User: The target is a SAV-6107-like HEPN domain-containing protein from Nocardia, possibly just one domain of it.

Target sequence: MSDQFGHRPRRRPRRARAPRPTVAQRLAAVDRLLDGEVSDAGGVWSRATAWILRLALEQAVDDLWRRVAPDLVRCPMRAQLLALRVYATPATAARVGALWAALSRAVHHHDYDLAPAVADLRRWREQTADLAAELATTGRAPEFAWVHRELD

Starting binder: DDDDDDDDDEFAALDSDSFGRDIQRFLKAAVRRGVRDPDELEELRREYVPGISDAIFEDLIAVIRALRKDFARRR

This is the structural model for those sequences.
Amino acid sequence: MSDQFGHRPRRRPRRARAPRPTVAQRLAAVDRLLDGEVSDAGGVWSRATAWILRLALEQAVDDLWRRVAPDLVRCPMRAQLLALRVYATPATAARVGALWAALSRAVHHHDYDLAPAVADLRRWREQTADLAAELATTGRAPEFAWVHRELD
Amino acid sequence: DDDDDDDDDEFAALDSDSFGRDIQRFLKAAVRRGVRDPDELEELRREYVPGISDAIFEDLIAVIRALRKDFARRR
Repeated sequence: MSDQFGHRPRRRPRRARAPRPTVAQRLAAVDRLLDGEVSDAGGVWSRATAWILRLALEQAVDDLWRRVAPDLVRCPMRAQLLALRVYATPATAARVGALWAALSRAVHHHDYDLAPAVADLRRWREQTADLAAELATTGRAPEFAWVHRELD
Repeated sequence: DDDDDDDDDEFAALDSDSFGRDIQRFLKAAVRRGVRDPDELEELRREYVPGISDAIFEDLIAVIRALRKDFARRR
């Protein structure tokens, strides 16, 4: 049962949410879904899993920008992903973009599309974790000296 | 939601290493040279990324603005 704060006026400013889930918390939620999976011909379970993975990946990108270029957080996600070309290696930027596109397709597909197999969801979960870890170390490495030299 | 925009397909194609390098070069040139004028940005677009859509170009302009804003703030 979710926590509702409607009875305590002092707890305004309105509906205080819990802090945003971390990448690790989102991946743990995915792991619980993958451990408890049931047959789902409608693809609702697989779409929810892909959706949480996309949120985790987007959070990893957002965490990077809050660290190195906070105004990028306000840009559309596609613009944020394009900006990775400046801060990450081309290979990392390409992998993040490709994973994001794959997760977006999985989230947006309708009933007559093939739902992702469990193996795909598990692979995407591992890719998300790997890329999130890589993004967490991005921003101060010498290969990004171009950005910092121009700003200094 | 059903966003069947050419931009999403084009974005997926941007995972090519060579196309990613062209975008990096465009962003680097725009930031290094301090380009803000729309006509000059269109010149850089034609020079570095002539095949991109207007929607991707708008996203790149948003990146340029954000990077310049962060540069000014970090001072």

Reply: All structures and binding effects here are model predictions, so experiments might show something different.

User: Take leucine in place of Phe11 and isoleucine in place of Asp15, in the binder's first helix. Which is predicted to bind more tightly, this variant or the starting design?

Reply: The starting design. Its Phe11 rests against target Arg78, Leu81, Leu82 and Trp100, and its Asp15 against Ala94. The variant has no reliable placement. Leucine may fill that broad patch less well, though either swap could be responsible.

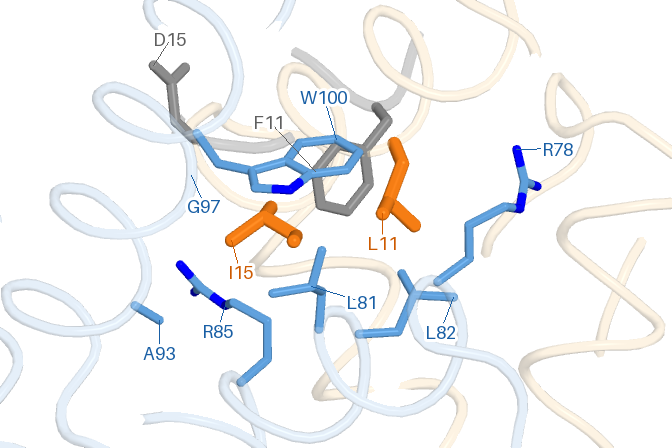
Leucine at 11 and isoleucine at 15 near target Arg78 and Trp100, with old side chains gray, new ones orange and target residues blue. Dashes in these pictures mark polar contacts in a single prediction; the text follows the consensus of the predictions, so the two can differ.

User: Threonine in place of Ala66 and valine in place of Phe71, in helix four, leave predicted binding about equal. True or false?

Reply: False; it is far worse. Ala66 sits against target Asp71 and Leu72, and Phe71 against Leu151, whereas the variant cannot be placed with confidence. Both new side chains are beta-branched, which may strain the helix.

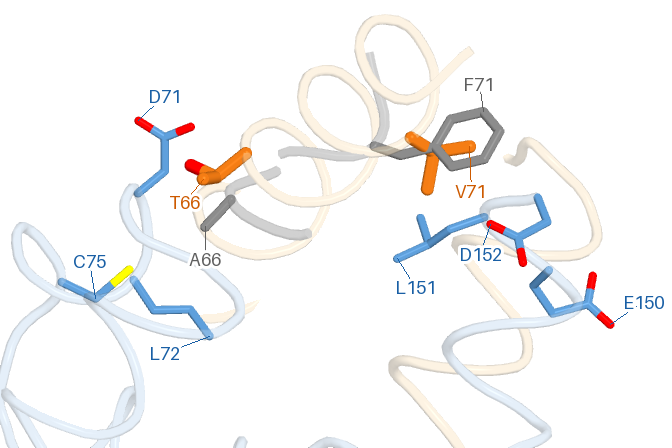
Threonine at 66 and valine at 71, overlaid on the earlier pose, near target Leu72 and Leu151.

User: What's the predicted effect of proline in place of Asp7, in helix one, and valine in place of Ile23, in helix two?

Reply: Positive, strongly, making this the incumbent. Pro7 lies against target Arg78, which aspartate only grazed, and binder Asp8 gains contact with Trp100. Valine, like isoleucine, only brushes Leu82. Proline may steady the helix's start, but neither swap is tested alone.

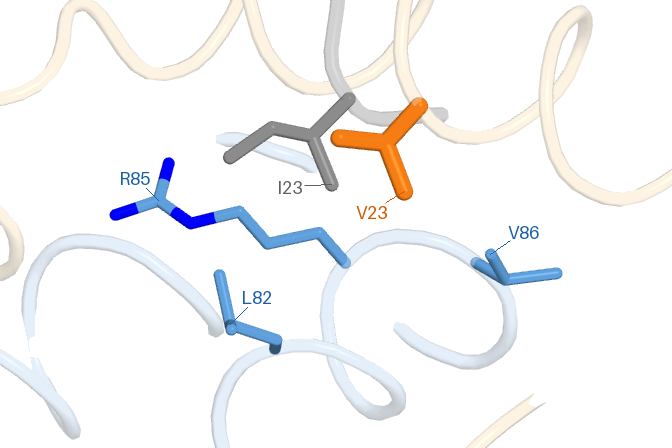
Valine at 23 near target Leu82, Arg85 and Val86.

User: Compare the incumbent with serine in place of Asp8 and glutamate in place of the loop residue Ser16. Which is modelled as tighter?

Reply: The incumbent, by far. Asp8 pairs with target Arg78 and touches Trp100, while neutral serine meets only Ala101. Glu16 gives up serine's contact with Ala94. Either loss could matter.

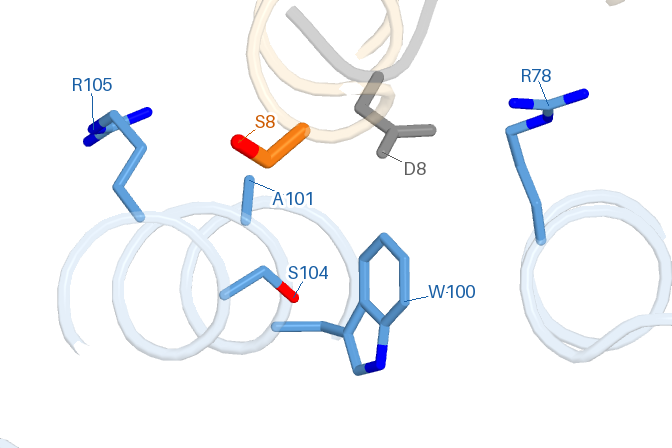
Serine at 8 near target Arg78, Trp100 and Ala101.

User: With tryptophan in place of Phe19 and glutamine in place of Leu60, expected binding stays level. Is that true?

Reply: No, it falls sharply, and the pose becomes uncertain. From helices two and four, both original residues press on target Leu82, with Phe19 also meeting Arg85. That greasy spot may tolerate extra bulk or a polar amide poorly.

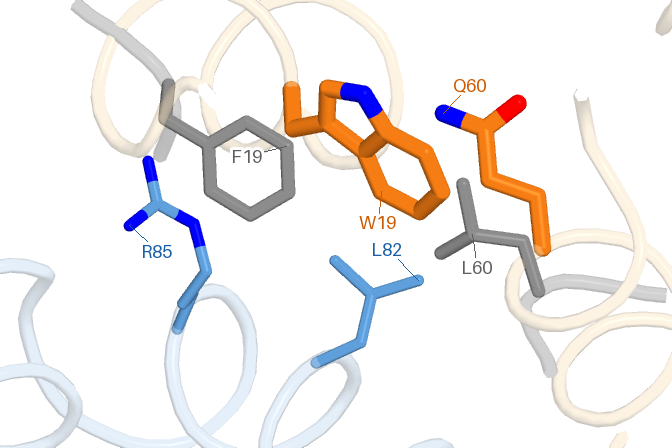
Tryptophan at 19 and glutamine at 60 near target Leu82 and Arg85.

User: What's the computed effect of methionine in place of Ala62 and proline in place of Lys69?

Reply: Strongly negative. Ala62 skims target Cys75 and Ala79, and Lys69 leans on Asp71. The variant docks differently, with Met62 at target Gly36 and Pro69 making no lasting contact. Proline probably disrupts helix four, though methionine may contribute.

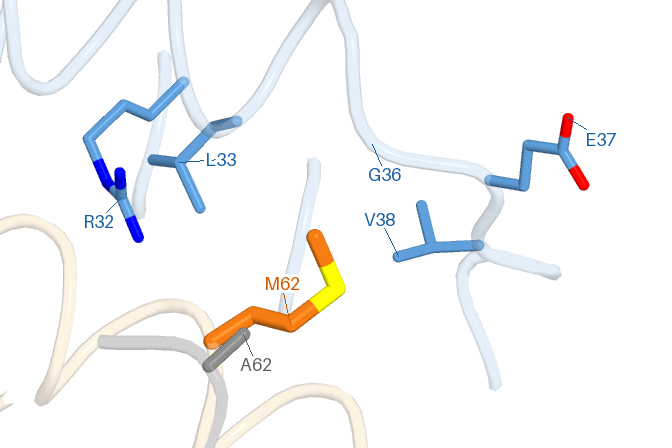
Methionine at 62 near target Leu33 and Gly36, with the old binder overlaid on the new pose.

User: Which should bind more tightly in the model, the incumbent or a variant with tryptophan in place of Asp8 and serine in place of Arg73?

Reply: The incumbent, by a wide margin. Trp8 spreads over target Ala101, Ser104, Arg105 and His108, but the salt bridges from Asp8 to target Arg78 and from Arg73 to target Asp71 both disappear. The added surface apparently cannot compensate.

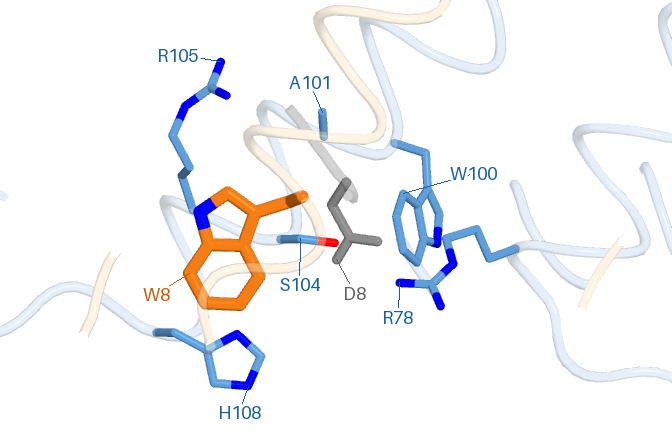
Tryptophan at 8 near target Ala101, Ser104, Arg105 and His108.

User: True or false: methionine in place of Phe11 and tyrosine in place of the terminal Arg75 make little predicted difference.

Reply: False; the variant is much worse. Phe11 covers target Arg78, Leu81, Leu82 and Gly97, while methionine keeps only Leu81, and binder Asp8 loses its salt bridge. Position 75 hardly engages the target either way, so the missing ring is the likelier cause.

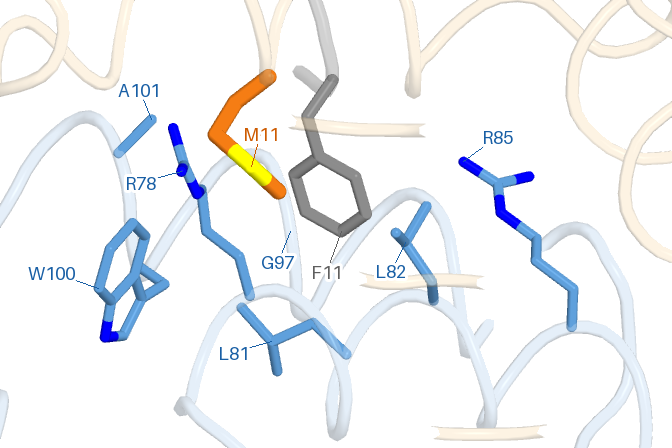
Methionine at 11 near target Arg78, Leu81, Leu82 and Gly97.

User: And the predicted effect of glutamate in place of Ala12 with arginine in place of Asp70?

Reply: Negative, and large. Glu12 gains a salt bridge to target Arg105. Arg70 removes a like-charge pairing with target Asp71 and hydrogen-bonds to Val68 and His148. However, the binder shifts, losing the Pro7 contact with Arg78 and the Asp8 contact with Trp100. The contacts alone don't explain so steep a drop.

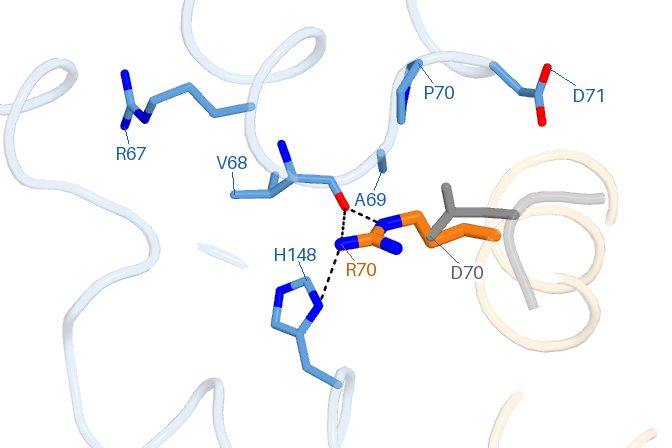
Arginine at 70 near target Val68, Asp71 and His148.

User: Set histidine in place of Asp70 and leucine in place of Phe71 against the incumbent. Which is computed to bind better?

Reply: The variant, which becomes the incumbent. His70 keeps aspartate's contact with target Ala69 and its backbone hydrogen bond to Asp71, without the negative charge. Leu71 gives up phenylalanine's contacts with Val147 and His148. Relieved repulsion may help, though the swaps can't be separated.

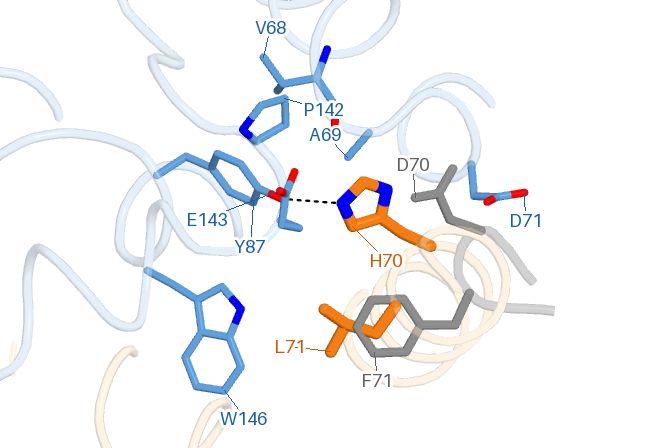
Histidine at 70 and leucine at 71 near target Ala69, Asp71 and Glu143.

User: Aspartate in place of Pro7 and leucine in place of Gln24 give about equal predicted binding. True?

Reply: False; it is far worse. Asp7 forms a salt bridge with target Arg78, where proline now has no steady contact. Leu24 trades glutamine's hydrogen bond to the Arg85 backbone for contact with Val86 and Trp146, and the binder shifts. Losing proline's rigidity or adding greasy bulk could be the cost.

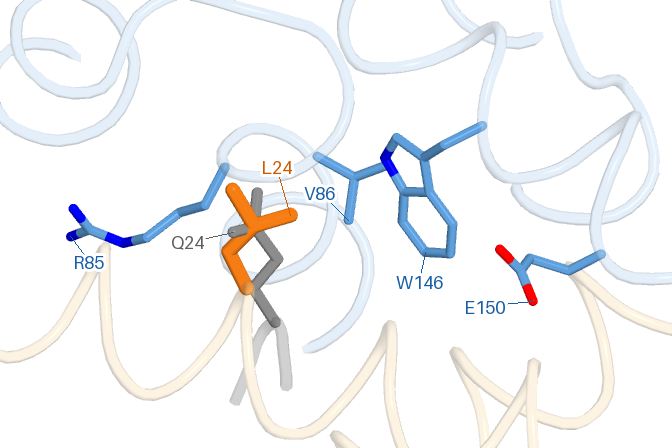
Leucine at 24 near target Arg85, Val86 and Trp146.

User: A verdict on the modelled effect of valine in place of Pro7 and asparagine in place of His70?

Reply: Negative. Val7 gains contact with target Arg78, and Asn70 keeps histidine's interactions with Ala69 and Asp71. Binder Ile56 loses touch with Arg78, but otherwise the contacts offer little explanation.

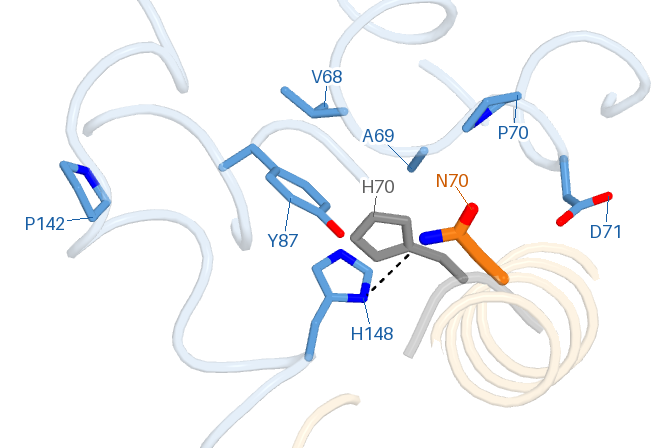
Asparagine at 70 near target Ala69 and Asp71.

User: Which has the stronger predicted binding, the incumbent or aspartate in place of Val23 plus asparagine in place of Gln24?

Reply: The incumbent, by a lot. Val23 rests on target Arg85 and Gln24 bonds to its backbone, while the variant finds no dependable pose. A charge near hydrophobic Leu82 may be costly, and both replacements are poor helix formers.

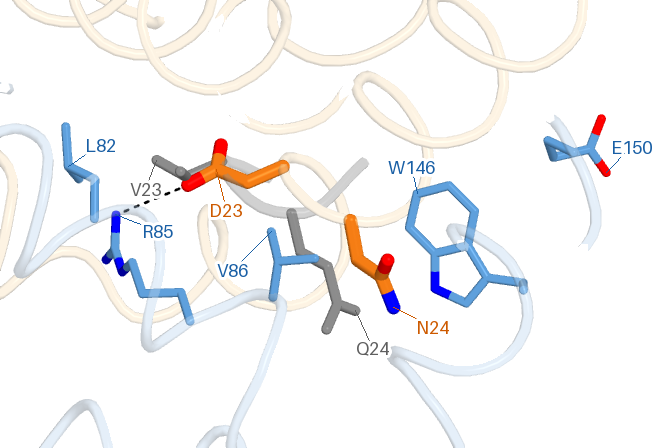
Aspartate at 23 and asparagine at 24 near target Leu82 and Arg85.

User: Alanine in place of Val23 and glycine in place of Gln24 are predicted to match the incumbent. True or false?

Reply: False; the variant binds better and takes over. Ala23 loses contact with target Arg85, and Gly24 only grazes Arg85 and Val86, so that hydrogen bond is dispensable. The binder shifts, moving Phe11 from target Arg78, Leu81 and Leu82 to Ala101, Ser104 and Arg105. Smaller residues may allow a better seating.

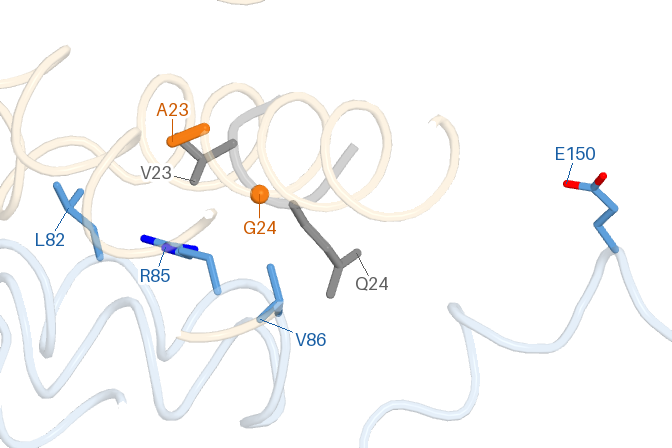
Alanine at 23 and glycine at 24 near target Arg85 and Val86.

User: What's the expected effect of threonine in place of Val31 and lysine in place of Arg74?

Reply: Strongly negative. Polar Thr31 loses valine's contact with target Trp146, and Lys74 touches Glu143 without arginine's salt bridge. Binder Arg32 also leaves Trp146, and Lys69 loses its bridge to target Asp71. These mild-looking swaps seem to loosen helices two and four together.

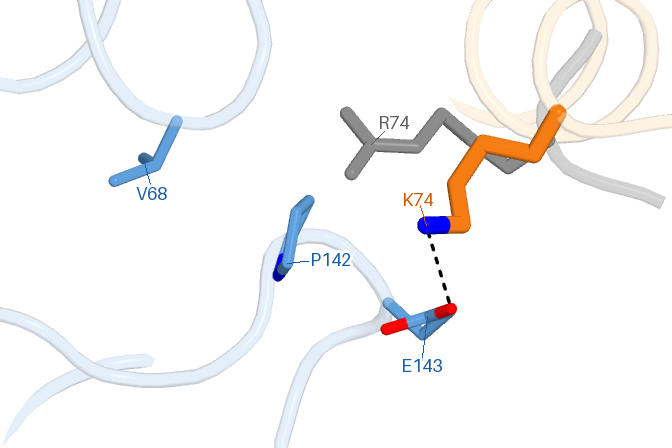
Lysine at 74 near target Val68, Pro142 and Glu143.

User: Compare the incumbent with phenylalanine in place of Leu14 and arginine in place of Lys28. Which is predicted to hold more tightly?

Reply: Neither; they look equivalent, so the incumbent stays. Phe14 covers the same target residues as leucine: Arg78, Leu81, Leu82, Gly97 and Trp100. Arg28 retains Val86 and Trp146. New hydrogen bonds to the target's Ala98 and Arg85 backbones may be offset by losses along helix four.

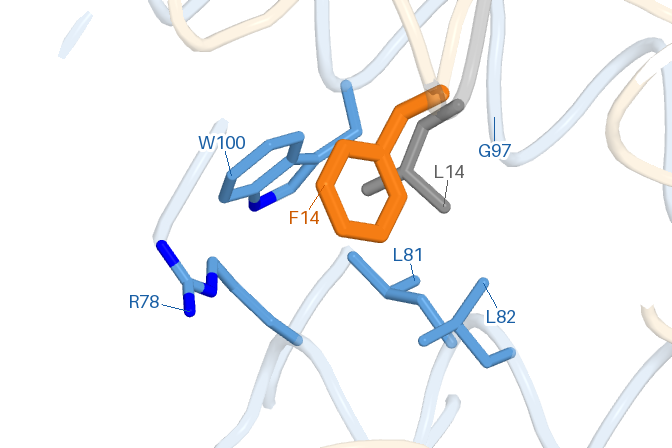
Phenylalanine at 14 near target Arg78, Leu81, Leu82 and Trp100.

User: Which design is best overall, and what does this target want?

Reply: The best carries Pro7, Ala23, Gly24, His70 and Leu71, and is predicted to bind far better than the start, with a confidently modelled interface.

Final binder: DDDDDDPDDEFAALDSDSFGRDAGRFLKAAVRRGVRDPDELEELRREYVPGISDAIFEDLIAVIRALRKHLARRR

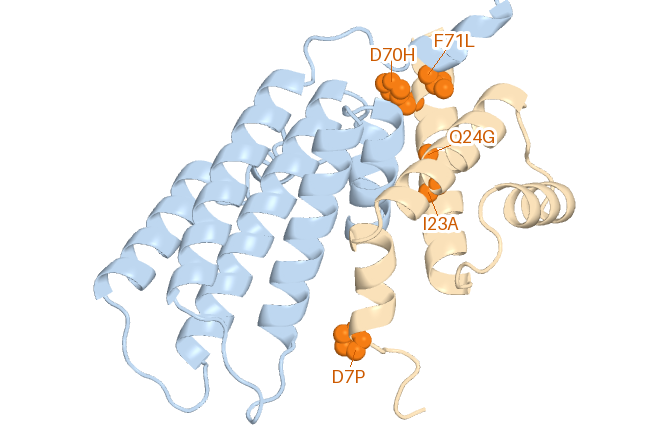
The final complex, with the target pale blue, the binder pale orange and side chains that differ from the start as orange spheres.

Since swaps come in pairs, single-position preferences are inferences. The predictions favor hydrophobic coverage: binder Leu14 or phenylalanine on target Leu81, Leu82 and Trp100, aromatic Phe11 beside it, Leu60 on Leu82, and Val31 on Trp146. Around these, they favor opposite charges, with binder Asp15, Asp17 and Asp59 facing target Arg105, Arg85 and Arg78, binder Lys69 and Arg73 facing Asp71, and binder Arg74 facing Glu143.

They also favor proline at binder position 7, small residues at 23 and 24, and histidine at 70. They argue against polar residues at the greasy contacts, proline within helix four, and giving up the charges at 8, 73 and 74. An extra salt bridge or hydrogen bond is no guarantee of better predicted binding.